# Side-chain swaps in a minibinder against a DUF386 protein

The starting design is a 66-residue minibinder that lays two helices against a DUF386 domain-containing protein from Planctomycetia. Every pose and binding outcome here is computed, and none has been measured.

Target: MIVDRLCNAARYYSLEPLVQLGFEFLGRPDLASLEDGVHEIQGRDVFAIIARGAGVGREAAMLEAHHKYLDIQYVIAGTDTMGWLERELVQRRKDPYDVDQDLEFFYDRPQSWVVVPRGSFAIFMPQDIHAPLATTSVVHKAVVKVKLQSPFVAAG

Starting binder: SREEMLQKLPQLAHDMYYILFIQGKPDKKKLEKLYKEAKKIYDGADLPEEYKEVLSVFEEVIKGIK

On binder helix 1, Y17 hydrogen-bonds to target E64, F21 lies against target A51, G53, L133 and K141, and H14, Y18 and I22 cover the target loop carrying L103 and F105. Helix 3 brings V57 and F58 up to target A54.

## Y17I + F58I + E60R

Besides its hydrogen bond, Y17 touches target P132 and L133. F58 meets target A54, and E60 has no steady partner. Computed binding goes down sharply, leaving no reliable pose. Losing the tyrosine's ring and hydroxyl is a plausible cause, but the three swaps cannot be separated.

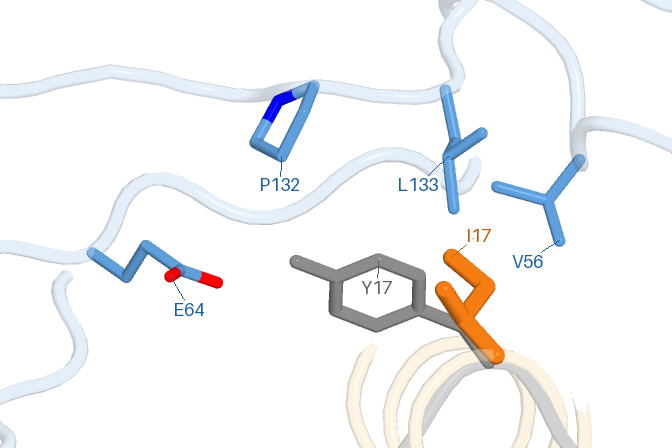
Y17I beside target V56, E64, P132 and L133, with the old side chain gray, the new one orange and target residues blue. The close-ups each come from a single predicted structure, whose polar contacts are dashed; only those that persist from model to model count as bonds in the text.

## Y18V + I22R

Y18 rests on target F105, and I22 on target L103. The predicted effect is negative, and the binder's placement becomes uncertain. A smaller side chain and a charged one probably cover this hydrophobic patch poorly.

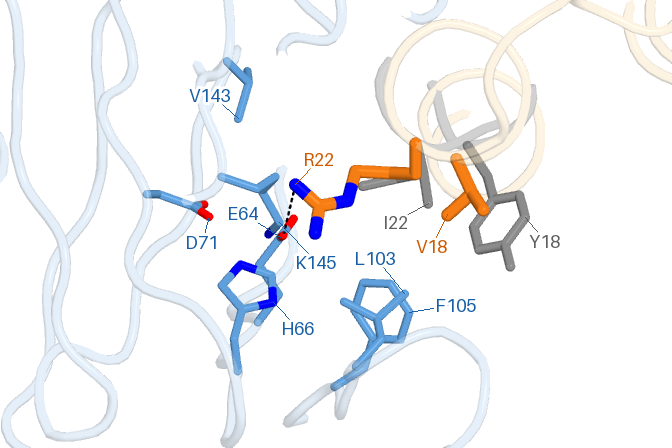
Y18V and I22R near target E64, L103, F105 and K145.

## P26Q

P26 sits in a binder loop without a lasting target contact. This mutant is expected to be a stronger binder and becomes the working design. Q26 reaches target D36, while binder E60 and V61 meet target V138 and E50 leaves target T136. Removing proline's backbone constraint may let helix 3 settle differently.

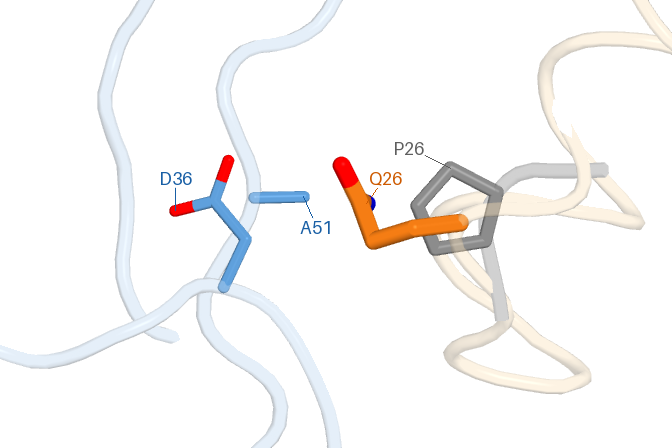
P26Q with target D36 and A51.

## Q11D + I22N + V54Y

Q11 has no regular partner, I22 touches target L103, and V54 touches target V56. The modelled interaction gets much weaker, with no dependable pose. Asparagine may be too polar for its patch, or tyrosine too large for valine's space.

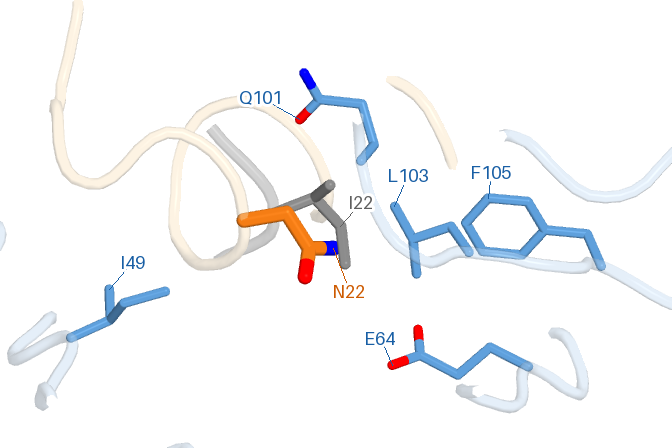
I22N near target Q101, L103 and F105.

## E50K

In the working design, E50 on helix 3 makes no steady target contact. Reversing its charge is predicted to be neutral, and the swap is dropped. K50 forms a salt bridge with target E59, but some packing disappears elsewhere, including binder Y17 against target E64. The gain and losses may cancel.

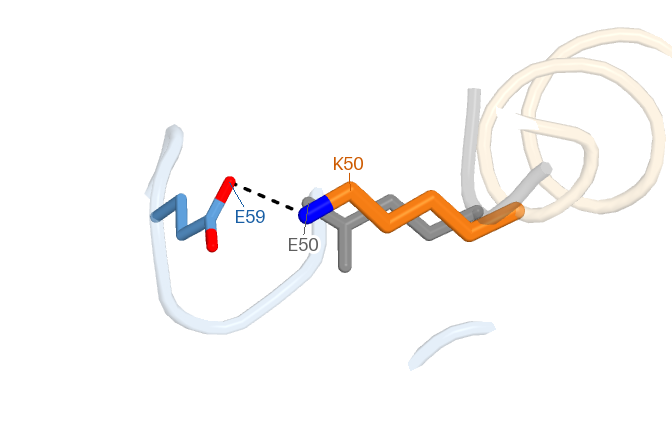
E50K and target E59.

## I22F + E50K

The charge reversal at the unengaged E50 now comes with a ring replacing I22, the neighbor of target L103. Computed binding falls steeply, and no convincing pose emerges. Since E50K alone is neutral, I22F is the likely cause, suggesting that shape matters here as well as hydrophobicity.

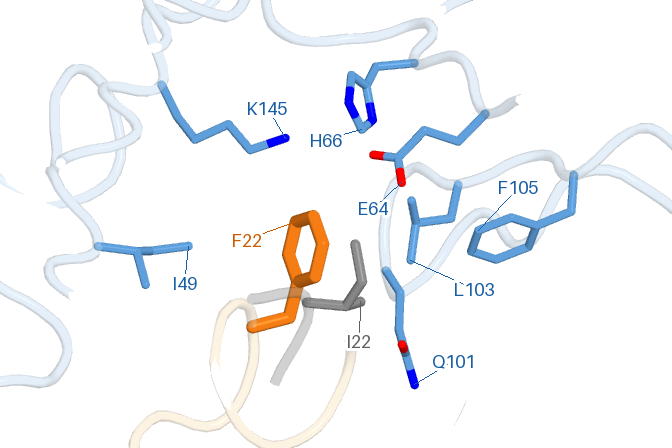
I22F among target I49, Q101, L103 and F105.

## V57N

V57 on helix 3 lies against target A54, S137 and V138. The swap is predicted to be beneficial and is kept. Asparagine retains those contacts and hydrogen-bonds to the backbone of target G55 and T136, which valine's side chain cannot do. That probably explains the gain, though binder F21 and I22 also pick up target R52 and Q101, respectively.

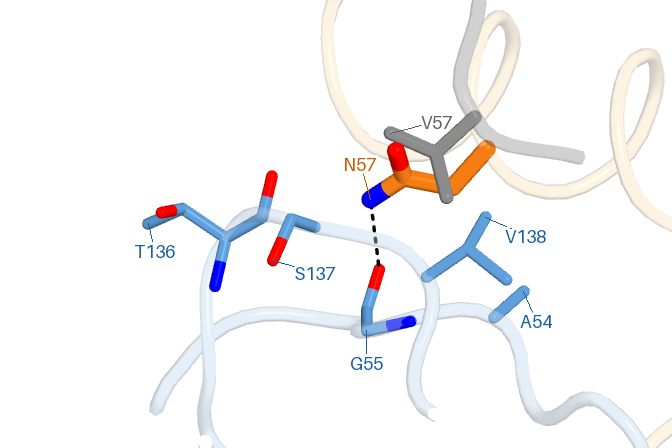
V57N with target A54, G55, T136, S137 and V138.

## L20E + F21T + N57S

L20 only grazes target I49, A51 and R52. F21 spreads across the target's strands, and N57 bonds to its backbone. This mutant is expected to be a far weaker binder and cannot be placed reliably. Threonine probably leaves much of the phenylalanine's site uncovered, although the other swaps may contribute.

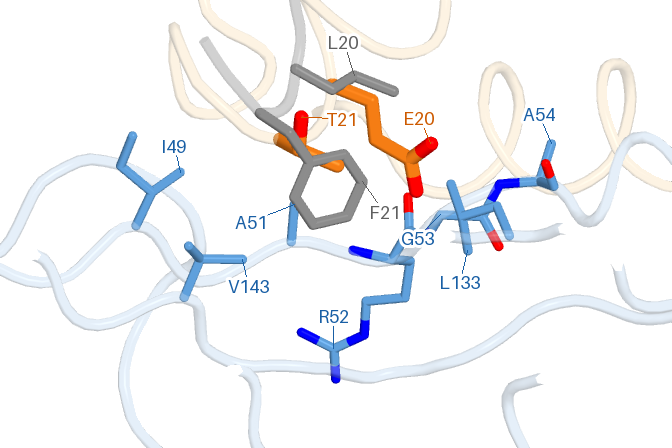
F21T and L20E, overlaid on the working design's pose, near target I49, A51, R52, G53 and L133.

## P10A + V54I

P10 contacts target A60, and V54 contacts target V56. Computed binding goes up, so both swaps carry forward. Both contacts survive and I54 adds target T136, though binder Y17, F21 and I22 lose some packing. Alanine may suit helix 1 better, or isoleucine may fill more space; neither is tested alone.

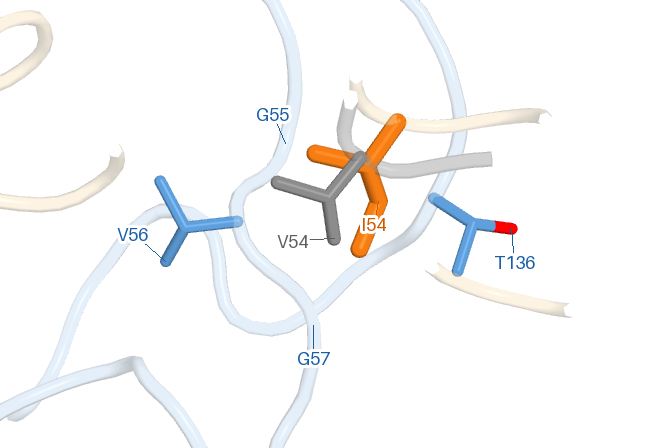
V54I beside target G55, V56, G57 and T136.

## Y18F

Y18 now leans on target L103 and F105. Removing its hydroxyl leaves the modelled interaction about the same, and tyrosine stays. Phenylalanine touches the same pair, so the ring appears to do the work.

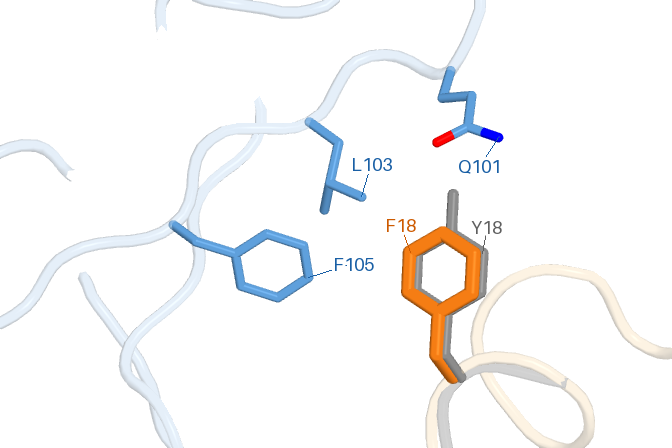
Y18F with target Q101, L103 and F105.

## Q11K + Y51W + F58M

Q11 brushes target M62 and K94, Y51 skims target V56, E59 and A60, and F58 sits on target A54 and V56. The predicted effect is positive, and all three join the working design. W51 settles against target A60, M58 keeps target A54, and K11 has no steady partner. Tryptophan's larger ring may close a gap, but this mutant alone cannot assign the credit.

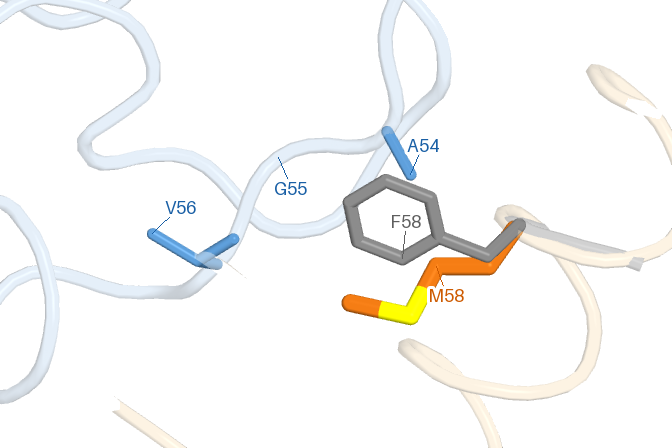
F58M beside target A54, G55 and V56.

## H14F + N57S

H14 touches target M62 and F105, while N57 meets target A54 and V138 and bonds to the backbone of target T136. Computed binding holds level, and neither swap is kept. F14 has the same partners, S57 preserves the backbone bond, and binder E53 gains a hydrogen bond to target T136. Another small polar residue thus seems workable at 57, at least in this pairing.

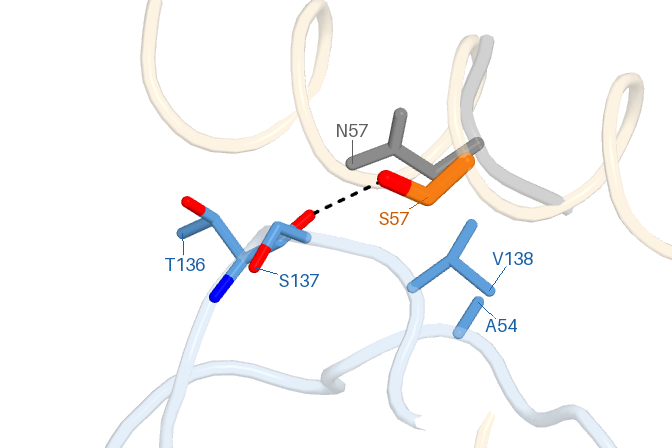
N57S with target A54, T136, S137 and V138.

## A10E

A10 on helix 1 sits against target A60. Glutamate is predicted to be neutral, so alanine remains. E10 keeps that contact, while binder A13 loses target V56. The charge finds no partner and presumably faces solvent.

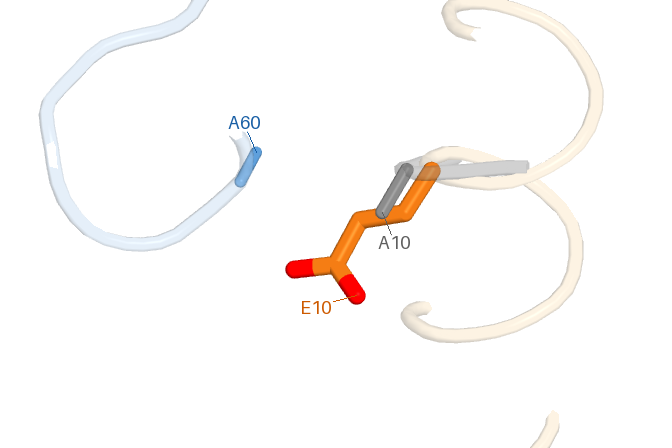
A10E next to target A60.

## W51P + I54L + V61F

Along helix 3, W51 touches target A60, I54 target V56, and V61 target R52, G53 and V138. The combination is predicted to be strongly deleterious. P51 loses its hold on the target, whereas L54 and F61 keep their partners and L54 adds target G57 and T136. Binder Y17 and Y18 also lose some packing. Proline removes the large ring and may distort the helix, though crowding by F61 is possible too.

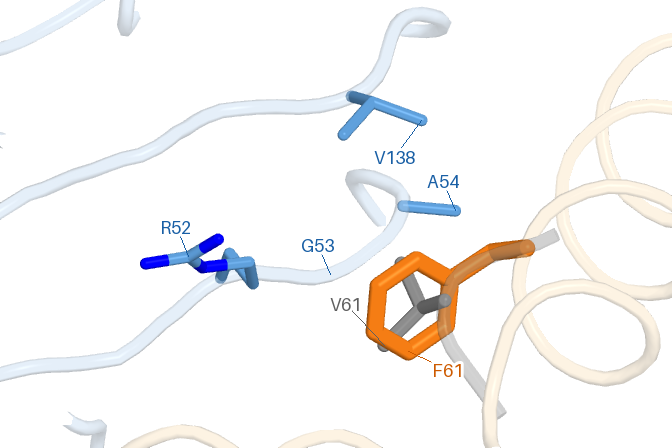
V61F against target R52, G53, A54 and V138.

## H14L

H14 lies against target M62 and F105. With leucine, the modelled interaction is essentially as strong, and histidine is retained. L14 touches only target M62, while binder E53 and I54 pick up target T136. Contact from this position to target F105 appears dispensable.

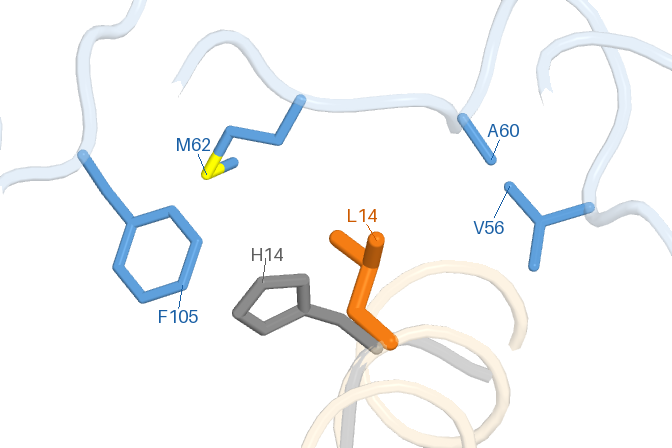
H14L near target V56, A60, M62 and F105.

## W51Y

This swap returns W51, which rests on target A60, to tyrosine. Computed binding goes down, so tryptophan stays. Y51 merely brushes target E59, and binder M58 loses target A54, although N57 regains its bond to the backbone of target G55. The reversal isolates position 51 and supports the idea that tryptophan's reach contributes to the earlier gain.

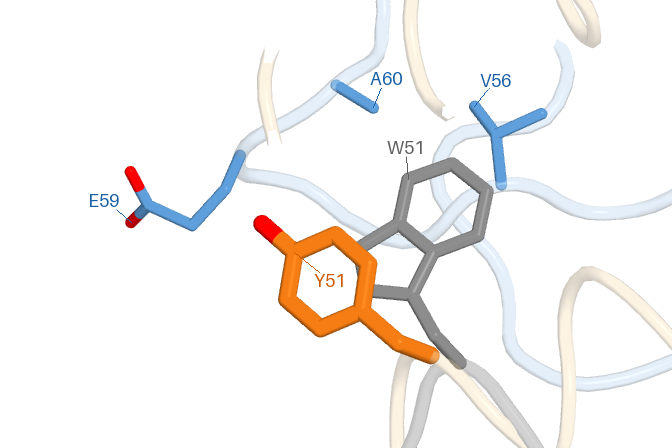
W51Y with target V56, E59 and A60.

## E53L

E53 on helix 3 makes only glancing contact with target T136. The predicted effect is negligible, and the swap is left out. Leucine does rest against target T136, and binder N57 adds target S137, so the extra contacts do not explain the flat result.

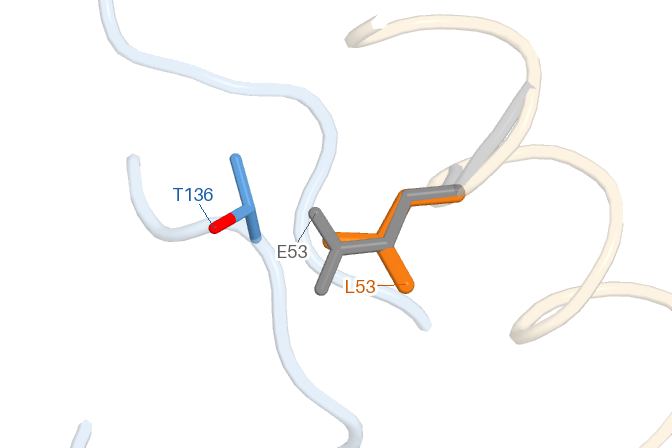
E53L beside target T136.

## P10A + Q11K + P26Q + Y51W + V54I + V57N + F58M

The best design overall carries these swaps. It is expected to be a far stronger binder than the start, and its interface is predicted with confidence.

Final binder: SREEMLQKLAKLAHDMYYILFIQGKQDKKKLEKLYKEAKKIYDGADLPEEWKEILSNMEEVIKGIK

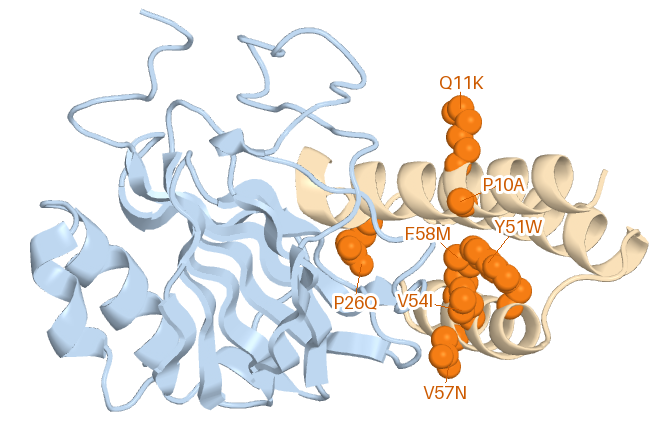
The final complex, with the target pale blue, the binder pale orange and side chains that differ from the start as orange spheres.

## What this target wants from a binder

On helix 1, the predictions favor keeping the aromatics: Y17 for target E64, P132 and L133, F21 for the strand surface around target A51 and G53, and tyrosine or phenylalanine at 18 for target L103 and F105. The case for Y17 and F21 rests on contacts and combined swaps. Isoleucine suits position 22, since every mutant replacing it lowers computed binding.

On helix 3, they favor tryptophan at 51 against target A60 and a small hydrogen-bonding residue at 57 facing the backbone of target T136. I54, M58 and V61 supply hydrophobic contacts alongside, though their separate contributions are unresolved. In the binder loop, glutamine at 26 near target D36 is preferred to proline.

Binder positions 10, 14, 50 and 53 tolerate the single swaps tried without a predicted gain. The models argue against charged, polar or aromatic residues at 22, and suggest caution about removing the rings at 17, 18 and 21, or placing proline at 51 or tyrosine at 54.